# Mutations at the interface of a PduH minibinder

The target is the PduH protein from Rubrobacteraceae, possibly a single domain of it, and the binder is an 84-residue miniprotein. All structures and outcomes below come from computational prediction, and real binding may differ.

Target sequence: MPAAGRRNVTPDEPERPAIHVALGNEADERLYGRVAVGAEEEGIPCRLVPEEGSDAVALAFSAAGSSRLGVGVGVASGRVAVHERHMPAGRPVVATEAGDRAEDACRQAGSNAARLVIGVPLWLLQER

Starting binder sequence: MKYKALVSPPKKDEDGDIAYFIVLLFEVTPNTLTLVERMRVYADTFEELKAEIREAIKNYDPFATDDDIEIDPDPPFDPDDFLV

Folding the sequences together gives this model.
Amino acid sequence: MPAAGRRNVTPDEPERPAIHVALGNEADERLYGRVAVGAEEEGIPCRLVPEEGSDAVALAFSAAGSSRLGVGVGVASGRVAVHERHMPAGRPVVATEAGDRAEDACRQAGSNAARLVIGVPLWLLQER
Amino acid sequence: MKYKALVSPPKKDEDGDIAYFIVLLFEVTPNTLTLVERMRVYADTFEELKAEIREAIKNYDPFATDDDIEIDPDPPFDPDDFLV
């Protein structure tokens, strides 16, 4: 029946290149959905990747490293970060302490991650 | 401050001899961060790296001064620790 070799796969489609999103402590698939909405409103797809941790910046860095677009979002412990794979692990492009506004911060992070991919202005709404 | 450069750790080319850095240059306003350029900068010292970054920004905005420019991290590295 199915010889594995036979399907080649056109599915090499490959995994369309996507922003990667990693969720850690206190983050769940609802928050991923908000990131994805923000990015897709700018035209860039997301993929949830399996990572663990409580540090949103570290999660974003790891997600960026696995993304063919080189951009990652991490969400954990009330914080959301957007990272780029070449930057030092501790220096995200933007990070937001979201607290109880996590859904809005995630949508903004998705939009900004996509904007970083495209090269248009990112929003700096976080005033703390 | 009007410009911010995010600087990668030092990287080495395929032969291992030449250090370079990836730099994201941003124009900063109170509400936005605009990617001006992603660039690869070859430099053997931090001072060379900073000079190249400043020159790239001044090519984009000839009125920019060094005080308009933030390089992050600063210092990004001790050359002796990262560039052999």
């Amino acid at each position: 029946m199915p010889a594995a070799g036979r399907r080649n796969v056109t599915p090499d489609e490959p995994e369309r290149p996507a922003i990667h999103v990693a969720l850690g402590n206190e983050a769940d698939e609802r928050l991923y959905g908000r990131v994805a909405v923000g990015a897709e409103e700018e035209g860039i797809p997301c993929r949830l990747v399996p990572e663990e941790g409580s540090d949103a910046v570290a999660l974003a860095f790891s997600a960026a490293g696995s993304s063919r677009l080189g951009v990652g979002v991490g969400v954990a412990s009330g914080r959301v970060a957007v990272h780029e794979r070449h930057m030092p692990a501790g220096r995200p492009v933007v990070a937001t302490e979201a607290g109880d506004r996590a859904e809005d911060a995630c949508r903004q992070a998705g939009s900004n991650a996509a904007r970083l991919v495209i090269g248009v202005p990112l929003w700096l709404l976080q005033e703390r | 401050m009007k410009y911010k450069a995010l600087v990668s750790p030092p990287k080495k080319d395929e032969d291992g001899d030449i250090a370079y850095f990836i730099v994201l240059l941003f124009e900063v306003t109170p509400n936005t961060l605009t990617l001006v350029e992603r660039m690869r900068v070859y430099a053997d010292t931090f001072e060379e790296l900073k000079a190249e970054i400043r020159e790239a920004i001044k090519n984009y905005d000839p009125f920019a001064t060094d005080d308009d420019i933030e390089i992050d991290p600063d210092p990004p590295f001790d050359p002796d620790d990262f560039l052999v």

The site on the target comprises strand residues Glu84, Val93 and Val94, helical Leu116, a loop carrying His86, Met87, Pro88, Arg91 and Pro92, and a second loop from Pro121 to Leu124. Every mutation is in the binder, and each mutant is built from and compared with the best design so far.

## The target loop from His86 to Arg91

The first mutant carries Ile22Ser, in binder strand 2, where isoleucine rests against target His86. Predicted affinity is much lower, and no reliable binding mode emerges. Serine is small and polar, so it probably cannot supply the nonpolar surface that isoleucine offers the histidine ring.

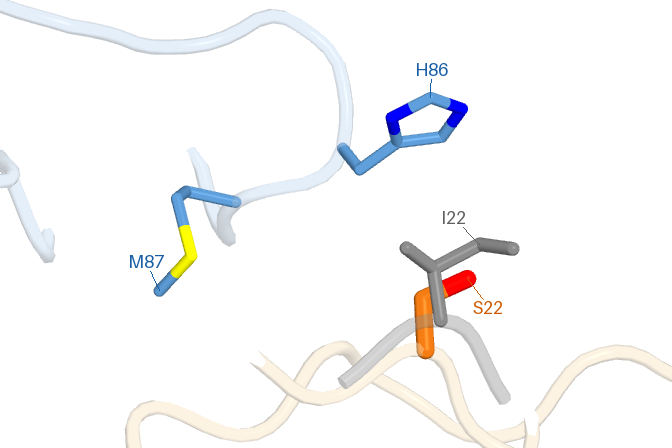
Ile22Ser beside target His86 and Met87, with the old side chain in gray, the new one in orange and target residues in blue. Here and below, any dashes link polar atoms that lie close in one sampled model; the text goes by what most predictions agree on, which may be fewer bonds.

Ser8Ala and Pro9Ile alter neighboring loop residues that contact target His86 and Pro88, respectively. The pair lowers predicted affinity and leaves the binder's placement uncertain. Losing either the serine hydroxyl or the proline's backbone constraint could unsettle this loop.

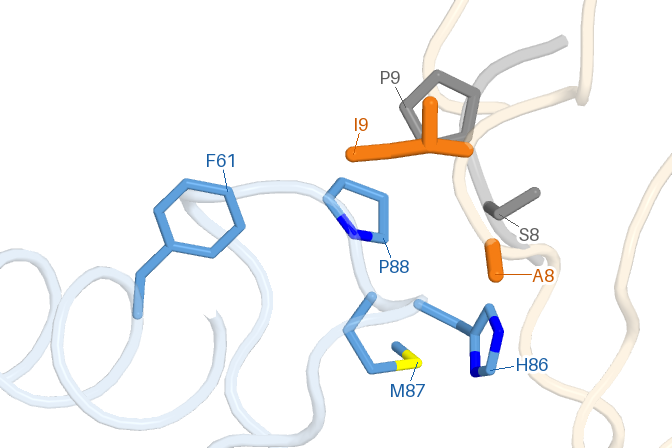
Ser8Ala and Pro9Ile with target Phe61, His86, Met87 and Pro88.

Asp67Glu, Pro73Met and Phe77Lys all fall in loops. Pro73 grazes target Pro88 and Arg91, while the other two make no lasting contact. Predicted affinity is higher, and this mutant becomes the best design so far. The Met73 backbone now hydrogen-bonds to target Arg91, binder Asp74 gains a salt bridge to that arginine, and binder Leu33 gains side-chain contact with target Leu122. Removing proline may let the loop settle around Arg91, although no mutation is tested alone.

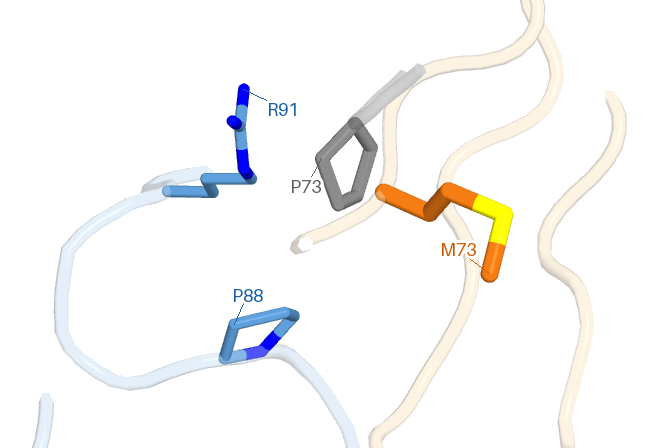
Pro73Met with target Pro88 and Arg91.

## The target's Leu122 to Leu124 segment and the binder's sheet

Pro9Leu, Thr29Tyr and Leu33Tyr come next. Pro9 lies against target Pro88, and Thr29, in a loop, brushes target Leu124. Leu33, in strand 3, shares a backbone hydrogen bond with target Leu122 and nestles against both leucines. Predicted affinity falls sharply, with no dependable pose. Tyrosine may be too bulky at position 33, but the other mutations could also contribute.

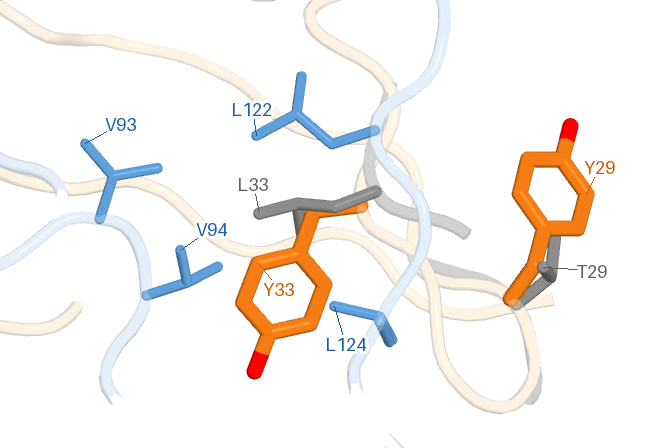
Thr29Tyr and Leu33Tyr overlaid on the earlier design's pose, with target Val93, Val94, Leu122 and Leu124.

Asn31Thr replaces a loop residue that touches target Trp123, hydrogen-bonds to Gln126 and pairs backbone to backbone with Leu124. The mutant has higher predicted affinity and is carried forward. Threonine keeps the Trp123 contact and backbone pairing but gives up the Gln126 bond, which therefore seems dispensable. Its branched side chain may favor the extended backbone suited to this pairing.

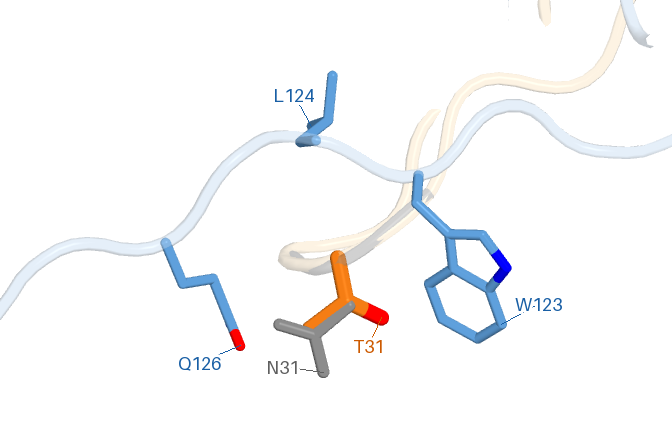
Asn31Thr with target Trp123, Leu124 and Gln126.

Leu24Pro and Arg38Glu change strands 2 and 3. Leu24 sits against target Glu84 and Met87, and Arg38 lightly contacts Glu84 and Leu116. Predicted affinity is far lower, and the binder cannot be placed with confidence. Either mutation is a plausible cause: proline disrupts strand hydrogen bonding, and glutamate brings a like charge near target Glu84.

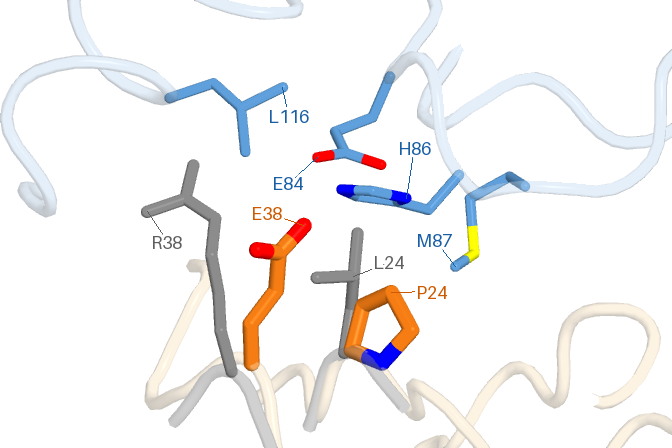
Leu24Pro and Arg38Glu overlaid on the earlier design's pose, with target Glu84, His86, Met87 and Leu116.

In the mutant with Ser8Thr and Leu33Met, the original serine skims target His86, Met87 and Pro88, and the leucine meets target Leu122 and Leu124. The result is much lower predicted affinity and an unresolved binding mode. Both substitutions are chemically mild, suggesting that at least one position is sensitive to shape.

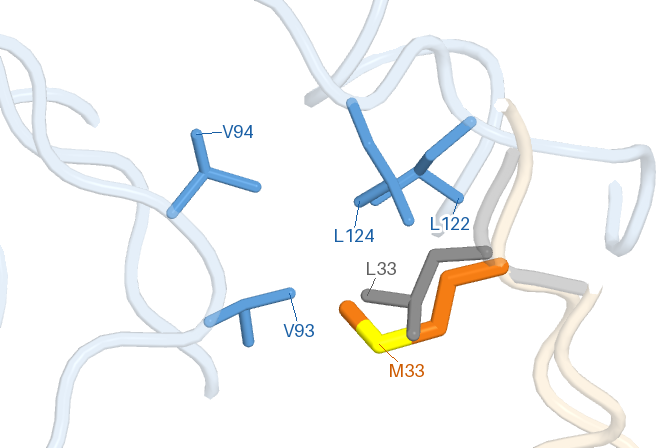
Leu33Met with target Val93, Val94, Leu122 and Leu124.

Thr29Gly removes a side chain at the fringe of target Leu124, and Ile53Leu alters a helix residue that does not engage the target. Predicted affinity rises, and both mutations are kept. Gly29 still just reaches Leu124, while binder Thr31 loses its contact with target Trp123. These contacts do not explain the gain, which might reflect an easier turn or altered packing within the binder.

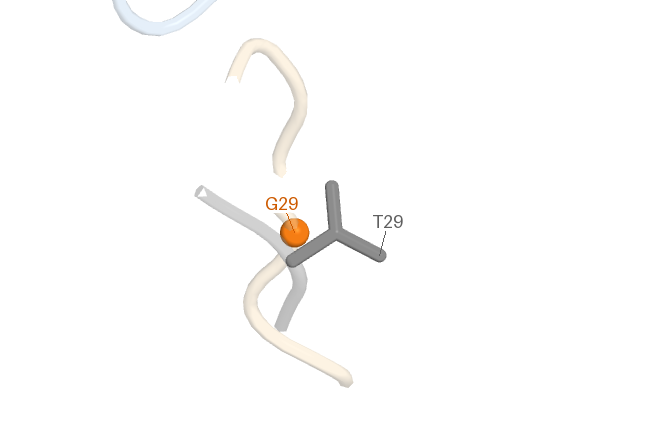
Thr29Gly, with no target residue near enough to be drawn.

Leu33Ala shortens the residue that bonds to the backbone of target Leu122 and leans on Leu124. Predicted affinity drops steeply, and no convincing pose remains. Alanine can make the same backbone bond in principle, so the leucine side chain itself appears important, probably for filling the nonpolar space beside these target leucines.

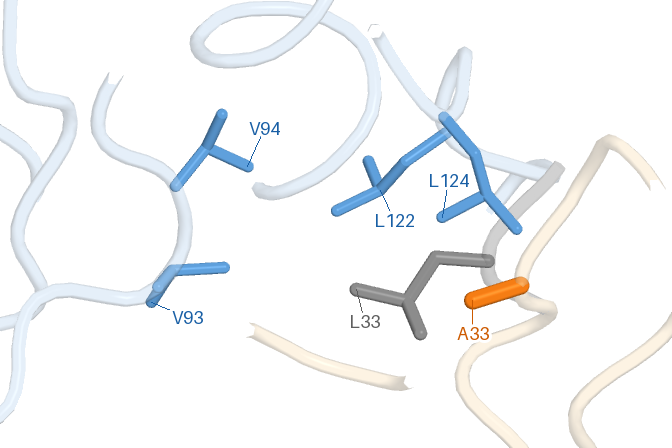
Leu33Ala with target Val93, Val94, Leu122 and Leu124.

Thr31Asp changes the backbone partner of target Leu124. Predicted affinity is much lower. The backbone hydrogen bond survives, so the contacts offer no explanation. Since neutral asparagine and threonine are both accommodated, the cost may come from placing a negative charge beside a largely nonpolar segment.

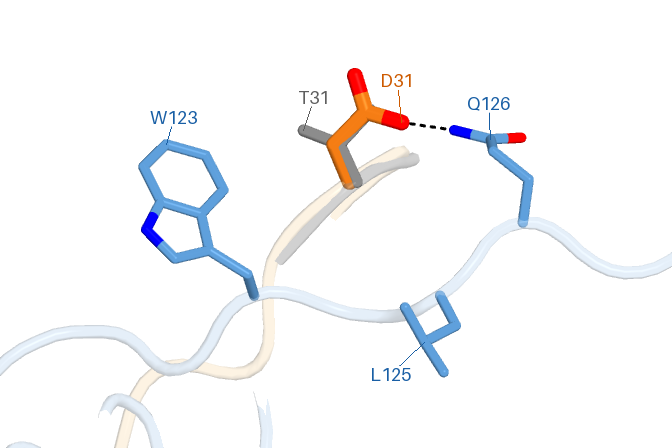
Thr31Asp with target Trp123, Leu125 and Gln126.

Gly29Trp and Leu33Trp put large rings where glycine grazes target Leu124 and where leucine contacts Leu124 and the Leu122 backbone. The mutant has far lower predicted affinity and no well-defined placement. Crowding is a likely reason, though it cannot be assigned to either tryptophan.

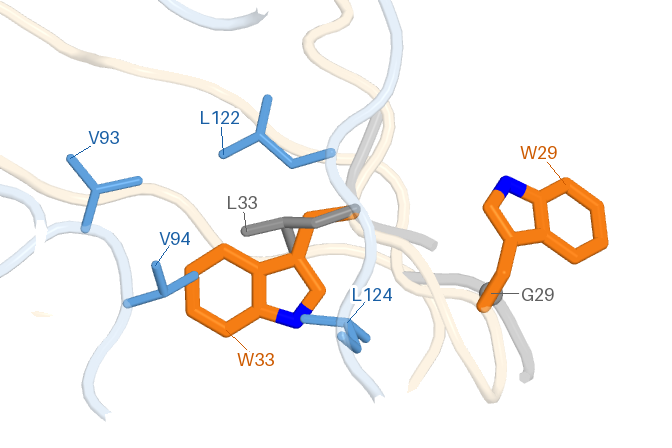
Gly29Trp and Leu33Trp overlaid on the earlier design's pose, with target Val93, Val94, Leu122 and Leu124.

## Around target Met87, Arg91 and Glu84, and the binder's tail

Leu6Asp replaces a strand 1 residue lying against target Met87 and Val93. It comes with Asp74Val, at a loop residue that touches target Pro88 and forms a salt bridge with Arg91. Predicted affinity is greatly reduced, and the pose becomes uncertain. One mutation puts a charge on a hydrophobic patch and the other removes a partner for the arginine, so either could be responsible.

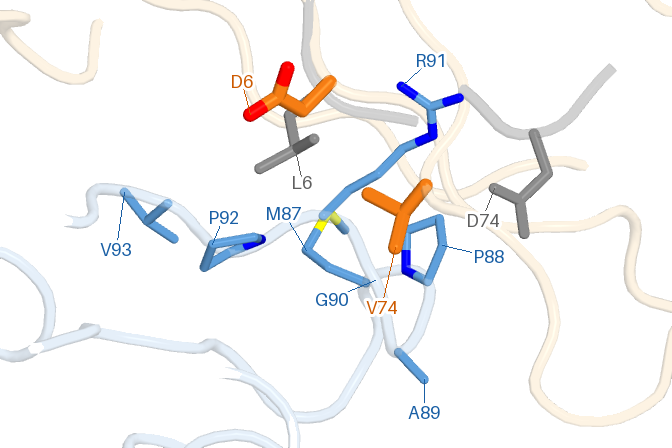
Leu6Asp and Asp74Val overlaid on the earlier design's pose, with target residues Met87 through Val93.

Leu33Val and Arg38Tyr both lie in strand 3, where Leu33 engages target Leu122 and Leu124 and Arg38 hydrogen-bonds to the backbone of target Leu116. Together they give much lower predicted affinity. Tyr38 hydrogen-bonds to target Glu84 instead, and Val33 has no persistent contact, even through its backbone. Valine may be too short to hold this edge in place, though the arginine's loss could matter too.

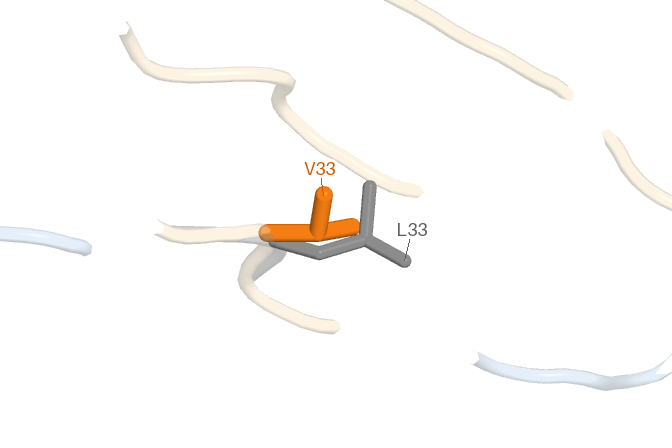
Leu33Val with the earlier binder overlaid on the new pose, and no target residue near enough to be drawn.

Asp78Asn and Asp81Glu change tail residues that make no sustained contact with the target. Predicted affinity is higher, making this the best design so far. Neither new residue engages the target, so any benefit is probably indirect, perhaps from removing a negative charge from an acidic tail.

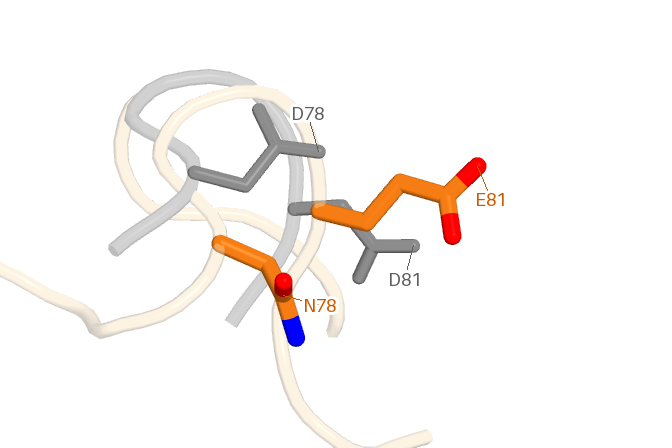
Asp78Asn and Asp81Glu, with no target residue near enough to be drawn.

Asp72Met, in strand 4, and Asp74Asn neutralize the aspartates that form salt bridges with target Arg91; Asp74 also touches Pro88. A large fall in predicted affinity follows. Met72 rests against Arg91 and Asn74 still meets Pro88, but the salt bridges vanish. So do the bond from the binder's Met73 backbone to Arg91 and the contact of binder Ile22 with target Met87. Charge pairing seems to organize this region in a way that packing alone does not.

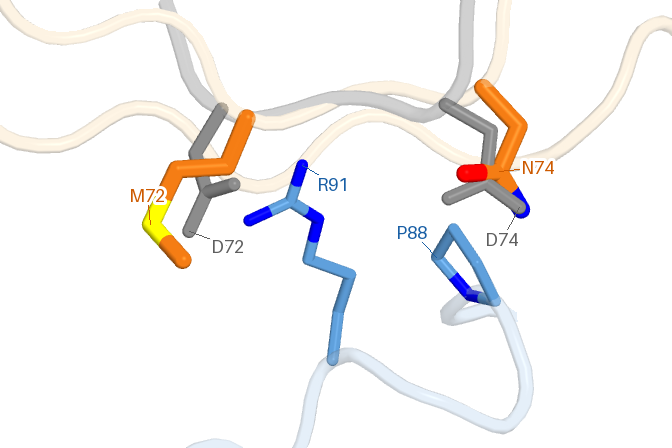
Asp72Met and Asp74Asn with target Pro88 and Arg91.

Ser8Leu enlarges a residue touching target His86, while Met73Glu changes the one whose backbone bonds to target Arg91. Predicted affinity is far lower, without a trustworthy pose. Leucine may crowd His86, or glutamate may be repelled by the binder's flanking aspartates despite the nearby arginine.

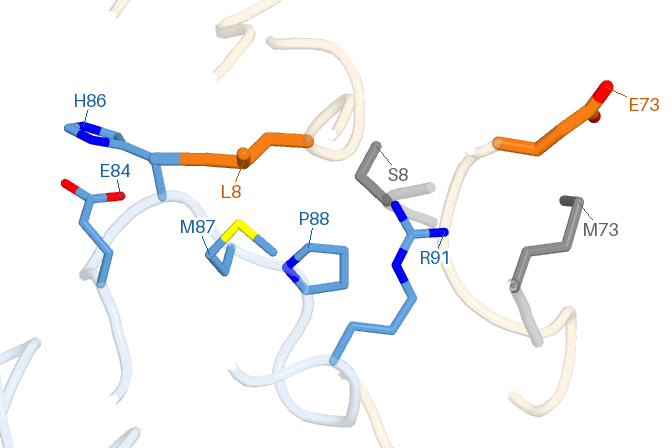
Ser8Leu and Met73Glu with target Glu84, His86, Met87, Pro88 and Arg91.

Leu6Met and Ser8Asn replace a leucine in contact with target Met87, Arg91 and Val93 and the serine beside target His86. Predicted affinity is much lower, and the binder's position is unresolved. Asparagine may need more room than serine, or flexible methionine may fit the patch less well than leucine.

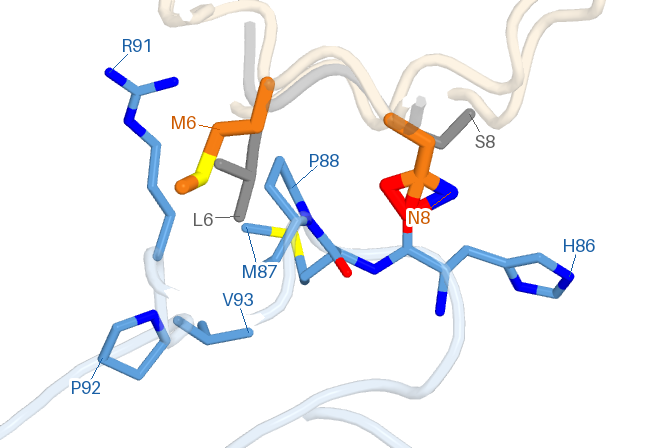
Leu6Met and Ser8Asn with target His86, Met87, Pro88, Arg91, Pro92 and Val93.

## The whole interface

The best design overall carries Thr29Gly, Asn31Thr, Ile53Leu, Asp67Glu, Pro73Met, Phe77Lys, Asp78Asn and Asp81Glu. Its predicted affinity is much higher than that of the starting design, and its interface is modelled with confidence.

Final binder sequence: MKYKALVSPPKKDEDGDIAYFIVLLFEVGPTTLTLVERMRVYADTFEELKAELREAIKNYDPFATDEDIEIDMDPPKNPDEFLV

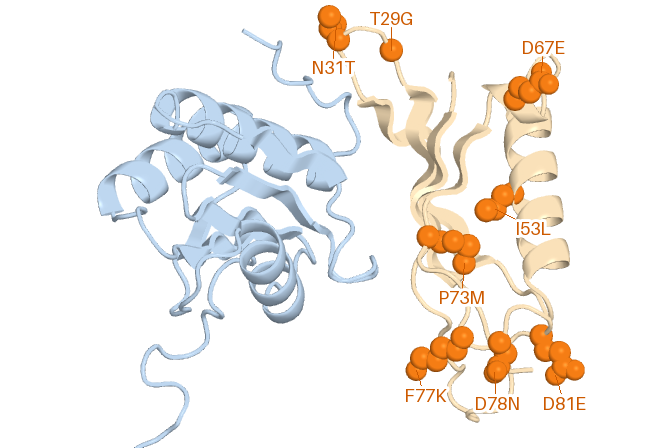
The final complex, with the target in pale blue, the binder in pale orange and side chains that differ from the start as orange spheres.

## What PduH asks of a binder

The predictions favor a hydrophobic sheet face, with binder Leu6, Ile22, Leu24 and Phe26 covering target His86, Met87, Val93 and Leu116. Along one edge, binder positions 31 and 33 pair with the backbones of target Leu124 and Leu122, supported by Thr32 and Thr34 against target Pro121. Position 31 does best with neutral threonine, and position 33 with leucine: every mutant replacing it fares much worse, although only alanine is tested alone.

Around the target's charges, the predictions favor aspartates at binder positions 72 and 74 for Arg91, with a backbone hydrogen bond from Met73 between them. Binder Arg38 complements target Glu84 and the Leu116 backbone. Ser8 and Pro9 appear worth keeping beside target His86 and Pro88, though neither is mutated in isolation.

The clearest things to avoid are a small polar residue at binder position 22, aspartate at 31, a truncated side chain at 33, and neutralizing both aspartates at Arg91. Combined mutants also caution against charge at position 6, proline at 24 and large aromatic rings at 29 or 33.